Q: The target is the transcription elongation factor GreA/GreB C-terminal domain-containing protein from Micrococcales.

Target sequence: MEDVVEKIWMTPTALQRLQEELAELTRGGAQSSARARELRGLIEHAEVAAKPDDGRVEPGMQVSVRFESTGREATFLLGSRALAGLDPTVEVDVYSADSPLGRALVGSTVGSTVTFTPPAGQQRVSVLAAVPFA

Starting minibinder sequence: HVNYTLKMKKKNGVIKVVINISSSKFNYTLKLIVEKDKDGDIIATGYLYDGKKLIEEFTEVLSSKITKEEIKRQAINIVYEYFGIRLEEQ

This is the structural model for those sequences.
């Protein structure tokens, strides 16, 4: 029953690396280890398809933002650093979708301004672009 | 102006990055511990503090090709994502 289970976006290469590690653990007799359990969960929930090019931010998108307090802009792949790090061809900065900033960005649309509230106080962030990571 | 320190050192194959960010109103710390596991994966464990209070802990796998400069850049980005403070590279 996958309808209620959240998918975890990753590159196809990252998924292949997880599958290879699980296979190695299985051949070594460690199929019941905590690591093997973790890998099976990640693989079961993996999503490798490119996200729709619809201007909505979600993990798997390359996102450009402007921090309104400073005027600084940043462009990054929104996702898991751990999973993106398994793919050496990912050369863009990766920001965590689970960080306070990442959580504020997920579900927003290009042209909107979101807020997140780090310990020092609320900050405004404008979404300038969001394109599927290819 | 926000005053900060960034210290990186390697001991026994473990890289530790500590970023402390302070002003008269706050004292934030990122401690990032980077080590290589037996399979060659680079594991980063991050600890984020407000004063002495641990407010966040996470673990991530980094690229096996990561350099010390990239670890520093990632630590700065983590501070931005969690504390909303963009540090200038010095």

All structures and effects here are computed predictions, with no binding measured.

The binder's helical Glu81 forms a salt bridge with target Arg81, rests against Tyr95 and Ser99, and hydrogen-bonds to the backbones of Ser96 and Leu101. Is p.Glu81Leu expected to raise or lower affinity?

A: It is expected to lower it sharply, and the variant cannot be placed reliably on the target. Leucine has no charge to pair with the arginine, which probably costs an anchor.

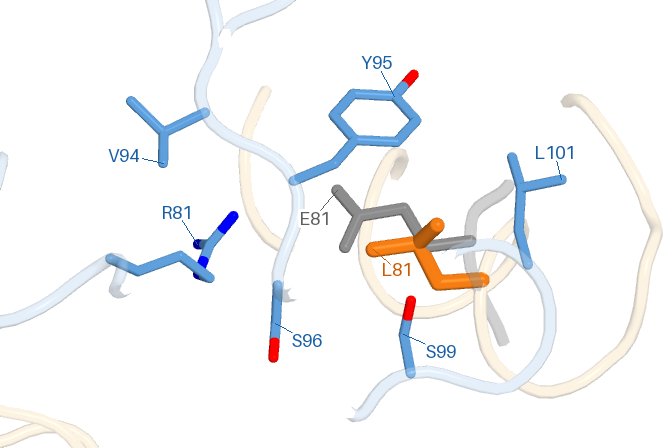
Close-up of p.Glu81Leu near target Arg81, Tyr95 and Ser96, with the old side chain gray, the new one orange and target residues blue. Throughout, dashed lines are the polar contacts of just the one model drawn; the text follows the consensus of the predictions, so the two can differ.

Q: Does p.Glu81Arg, replacing the same salt-bridging glutamate, gain or lose affinity against the baseline, still the starting design?

A: It is predicted to lose a great deal, with no dependable binding arrangement. A positive side chain would likely repel target Arg81.

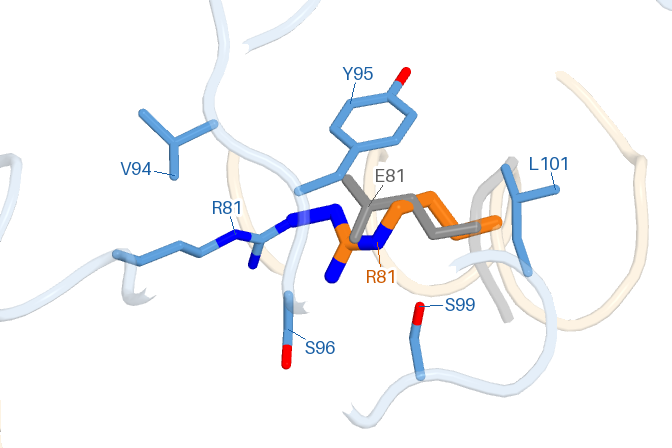
Close-up of p.Glu81Arg near target Arg81, Tyr95 and Ser99.

Q: Next along the binder's helix, Tyr82 lies against target Ser99 and Pro100. How does p.Tyr82Gly alter recognition?

A: Predicted recognition becomes much worse, and the docking is uncertain. Glycine removes the ring covering the proline and may also loosen the helix.

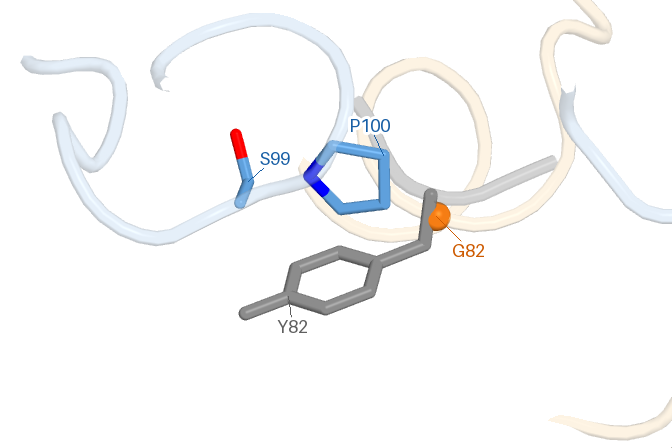
Close-up of p.Tyr82Gly, overlaid on the earlier pose, with target Ser99 and Pro100.

Q: Returning to the glutamate paired with target Arg81, does p.Glu81Val outperform the baseline?

A: No, it is predicted to underperform, though less severely than leucine or arginine. Its placement is unreliable, leaving that difference unexplained, but valine also lacks the carboxylate.

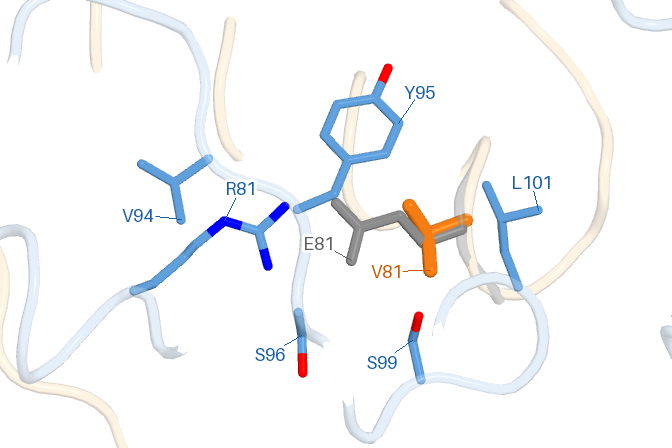
Close-up of p.Glu81Val, overlaid on the earlier pose, with target Arg81, Tyr95 and Ser96.

Q: Is p.Glu81Lys, at that same salt bridge, expected to enhance or reduce affinity?

A: It is expected to reduce it greatly. No convincing complex emerges, plausibly because lysine brings positive charge toward target Arg81.

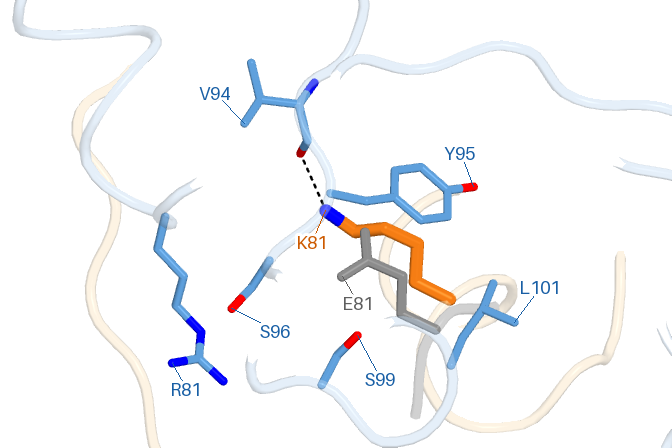
Close-up of p.Glu81Lys near target Arg81, Ser96 and Leu101.

Q: With p.Glu81Asp, a shorter acid faces target Arg81. Does the variant gain or lose affinity?

A: It suffers a large predicted loss and finds no trustworthy position. Charge alone seems insufficient: glutamate's length may be needed to reach both the arginine and the Ser96 backbone.

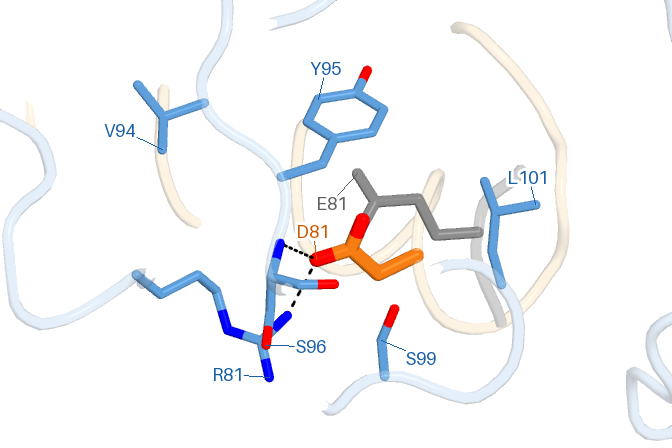
Close-up of p.Glu81Asp near target Arg81, Ser96 and Ser99.

Q: Val61, on a binder strand, just grazes target Ala82. How does p.Val61Leu alter recognition?

A: It worsens greatly in the prediction, with no well-defined docking. So light a contact hardly explains this, though the longer leucine may not fit.

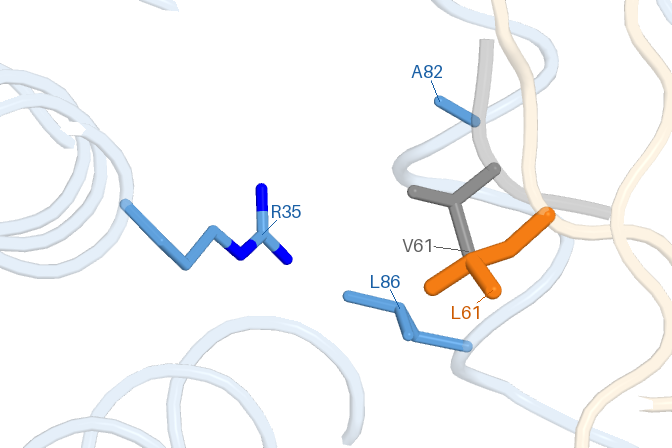
Close-up of p.Val61Leu near target Arg35, Ala82 and Leu86.

Q: The binder's helical Asn77 rests against target Tyr95. Does p.Asn77Tyr bind better than the baseline?

A: No, predicted binding is weaker. The tyrosine touches target Tyr95 and hydrogen-bonds to Asp93, but binder Ile78 leaves target Arg81, and binder Tyr80 trades Tyr95 for Leu101 and Phe116. The larger side chain seems to disturb its neighbours' fit.

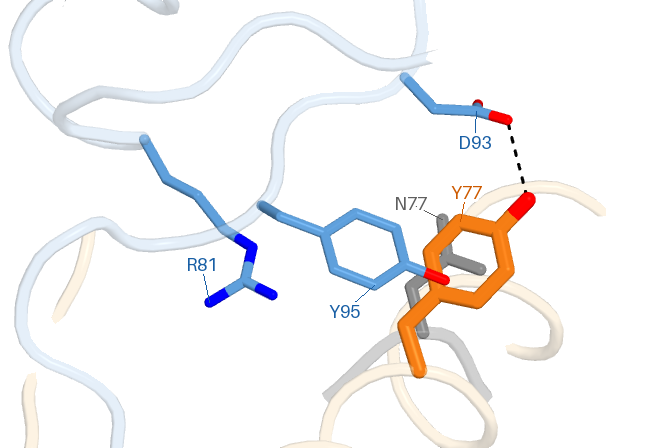
Close-up of p.Asn77Tyr near target Arg81, Asp93 and Tyr95.

Q: Phe83, at the end of the binder's helix, sits against target Pro119. Is p.Phe83Leu expected to enhance or reduce affinity?

A: It is expected to enhance it greatly, and this variant becomes the baseline. Leucine keeps the proline contact and its backbone hydrogen-bonds to target Gln123, although binder Glu88 loses its salt bridge with target Arg72. A smaller hydrophobic group may let the helix end settle closer.

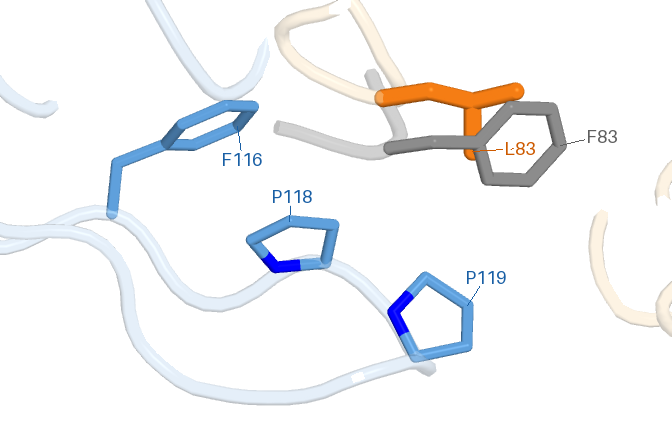
Close-up of p.Phe83Leu near target Phe116, Pro118 and Pro119.

Q: The binder's helical Arg73 has no consistent target contact. Does p.Arg73Phe gain or lose affinity against the new baseline?

A: It loses heavily in the prediction. Phenylalanine finds no steady partner either, and contacts shuffle elsewhere, with binder Asp41 losing its hydrogen bond to the backbone of target Arg35. Nothing local accounts for so large an effect.

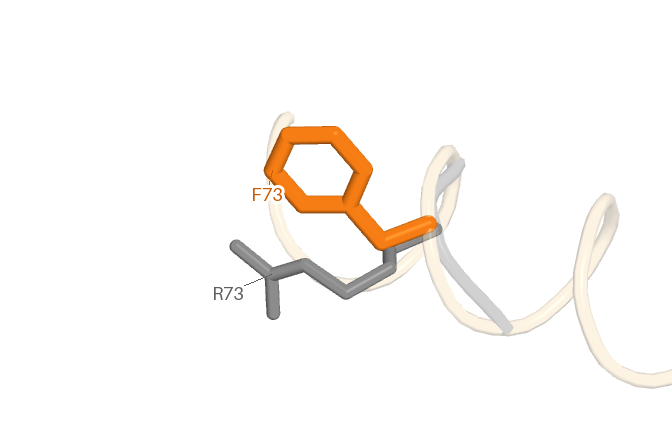
Close-up of p.Arg73Phe, with the old binder overlaid on the new pose and no target residue near enough to draw.

Q: Glu70, in the same helix, brushes target Gly85. How does p.Glu70Lys alter recognition?

A: Its predicted strength is about unchanged, so the baseline stays. Lysine makes no lasting contact, and the binder shifts: its Asp41 gains a salt bridge with target Arg35 while its Lys65 loses one with target Glu24. Such exchanges may cancel out.

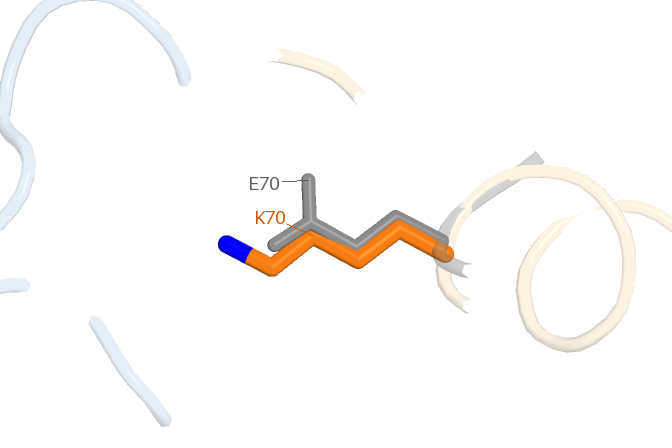
Close-up of p.Glu70Lys, with the old binder overlaid on the new pose and no target residue near enough to draw.

Q: Binder Leu83 contacts target Pro119 and bonds through its backbone to Gln123. Does p.Leu83Asp outperform the baseline?

A: No, it is predicted to fall far short. Aspartate loses both interactions and only skims target Phe116, Pro118 and Gln123. This largely nonpolar patch probably offers little to compensate a charge for shedding water.

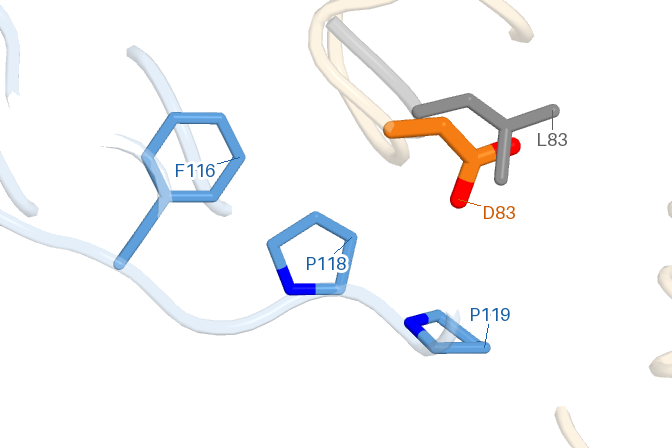
Close-up of p.Leu83Asp near target Phe116, Pro118 and Pro119.

Q: Is p.Arg73Trp, replacing the binder arginine that lacks a steady partner, expected to enhance or reduce affinity?

A: A large reduction is expected. Tryptophan hydrogen-bonds to target Asp93, but the binder loses its links from Asp41 to target Arg35 and from Lys65 to target Glu24. Both aromatic substitutions remove a positive charge near Asp93, which might matter even without a persistent salt bridge.

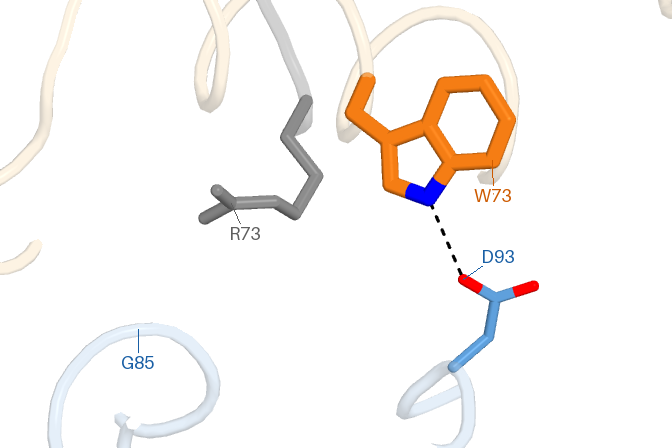
Close-up of p.Arg73Trp near target Gly85 and Asp93.

Q: Does p.Asn77Glu gain or lose affinity, at the binder position that began against target Tyr95?

A: The predicted loss is large, and the binder's placement becomes doubtful. Glutamate, like tyrosine, may be too long here, and its charge could also repel target Asp93.

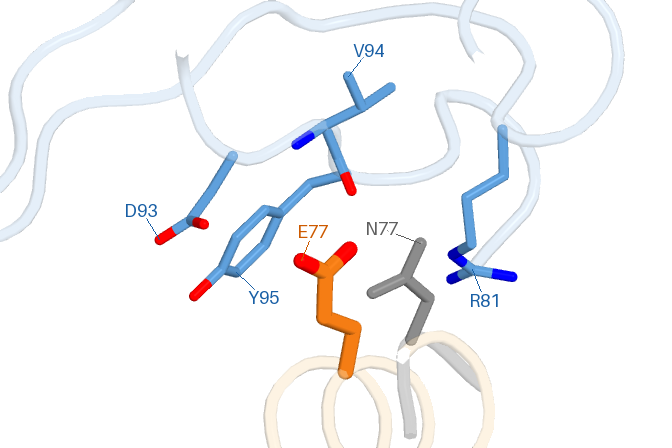
Close-up of p.Asn77Glu near target Arg81, Asp93 and Tyr95.

Q: Asp41, on a binder strand, touches target Ala34 and hydrogen-bonds to the backbones of Ala34 and Arg35. How does p.Asp41Asn alter recognition?

A: Predicted recognition improves, and the substitution joins Leu83 in the baseline. Asparagine itself only grazes target Glu38, but binder Ser64 gains a hydrogen bond to target Arg35 and binder Lys65 meets target Glu21. Removing a negative charge near Glu38 may ease repulsion.

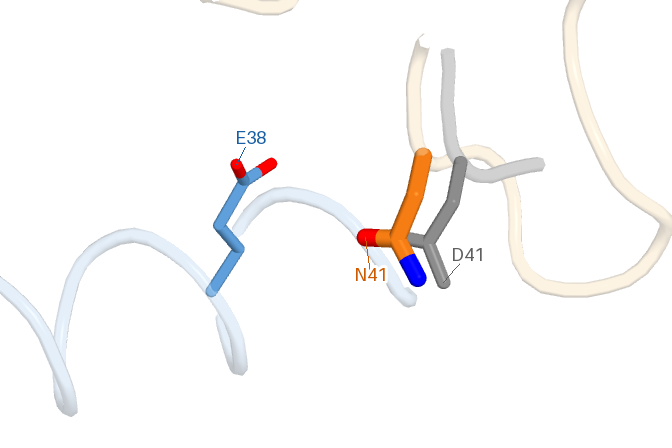
Close-up of p.Asp41Asn, with the old binder overlaid on the new pose, near target Glu38.

Q: Binder Val61 now lightly touches target Glu38, Arg81 and Ala82. Does p.Val61Pro outperform the baseline?

A: Yes, it is predicted to bind better and is carried forward. Proline nestles against target Ala82, and their backbones hydrogen-bond. Binder Glu60 and Glu81 gain hydrogen bonds to target Ser96 and Ser99, respectively, though binder Arg86 loses a salt bridge with target Asp93. Unlike leucine, the compact ring may hold the backbone in a suitable shape, with its carbonyl accepting the bond.

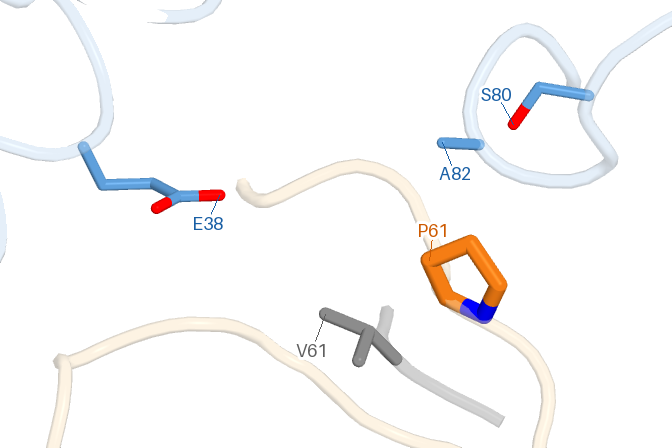
Close-up of p.Val61Pro near target Glu38, Ser80 and Ala82.

Q: Gly84, just past the binder's helix, hydrogen-bonds through its backbone to target Gln123. Is p.Gly84Asp expected to enhance or reduce affinity?

A: It is expected to reduce it substantially. Aspartate presses against target Phe67, Phe116 and Gln123 without that bond, and the backbone bond between binder Pro61 and target Ala82 also disappears. A charge wedged beside aromatic rings probably dislodges the binder.

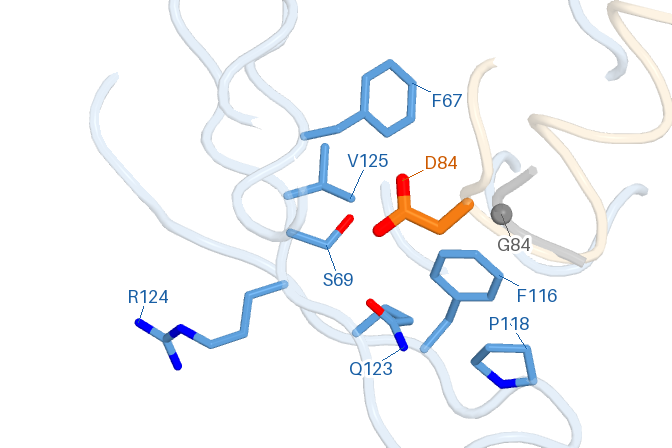
Close-up of p.Gly84Asp near target Phe67, Phe116 and Gln123.

Q: Lys65, in a binder loop, makes glancing contact with target Leu86. Does p.Lys65Phe gain or lose affinity?

A: Neither; predicted affinity is roughly conserved, and the baseline keeps lysine. The ring lies against target Arg17 and Leu86, but that may only offset the loss of a positive charge near target Glu21 and Glu24.

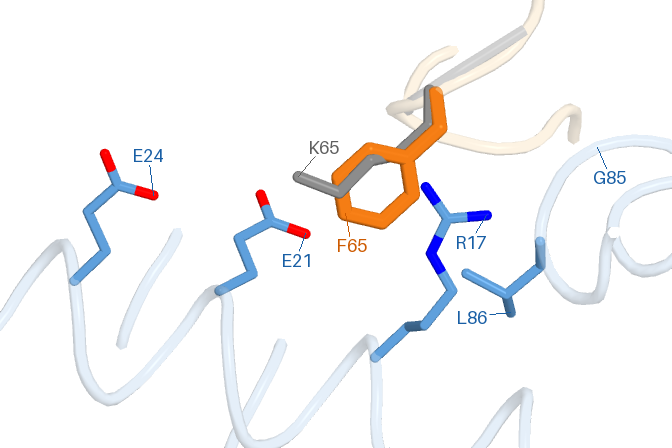
Close-up of p.Lys65Phe near target Arg17, Glu21, Glu24 and Leu86.

Q: The binder's helical Gln74 hydrogen-bonds to target Arg81 and lies against both it and Ala84. How does p.Gln74Tyr alter recognition?

A: It deteriorates sharply in the prediction. Tyrosine still touches target Arg81 but loses the hydrogen bond and the Ala84 contact. Binder Glu60 and Pro61 also lose their bonds to target Ser96 and Ala82, suggesting that the ring pushes the neighbouring strand out of place.

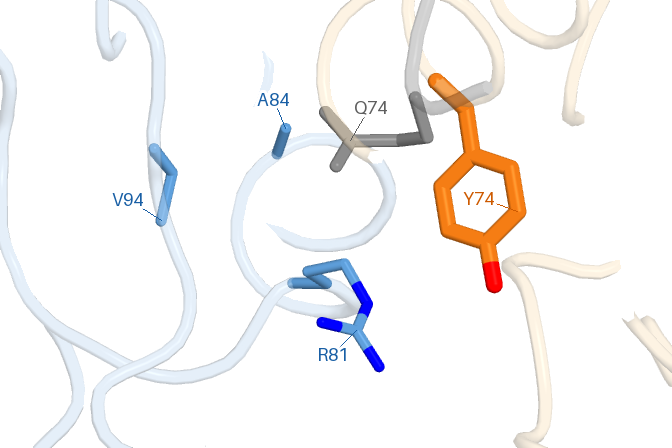
Close-up of p.Gln74Tyr near target Arg81, Ala84 and Val94.

Q: Which design comes out best overall?

A: The one combining p.Phe83Leu, p.Asp41Asn and p.Val61Pro. It is predicted to bind far better than the starting design, with a confidently modelled interface.

Final sequence: HVNYTLKMKKKNGVIKVVINISSSKFNYTLKLIVEKDKDGNIIATGYLYDGKKLIEEFTEPLSSKITKEEIKRQAINIVYEYLGIRLEEQ

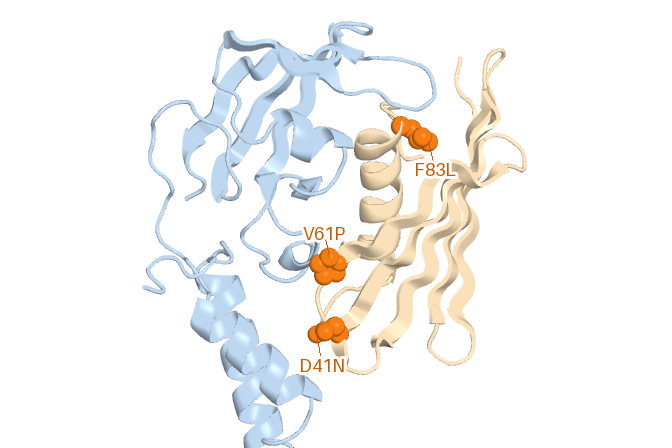
The whole final complex, with the target pale blue, the binder pale orange and the side chains that differ from the start as orange spheres.

Q: What does this target want from a binder?

A: The predictions favor surrounding target Arg81 with the binder's acidic Glu60 and Glu81, polar Gln74 and hydrophobic Ile78. Glu81, which also reaches target Ser96, Ser99 and Leu101, appears to need both its charge and its length.

Nearby, they favor keeping the binder's small, neutral Asn77 against target Tyr95, its Tyr82 over target Pro100, and its Arg73, which forms a salt bridge with target Asp93 in the final model. At the helix end, binder position 83 suits leucine against target Pro119, and position 84 suits glycine. On the binder's strands, proline is preferred at 61, beside target Ala82, and neutral asparagine at 41, beside target Glu38.

In the binder, the predictions argue against replacing Glu81 or removing the ring at 82, against acids at 77, 83 or 84, against aromatic rings at 73, 74 or 77, and against leucine at 61. Positions 65 and 70 look more tolerant, although each has only a single substitution to judge by.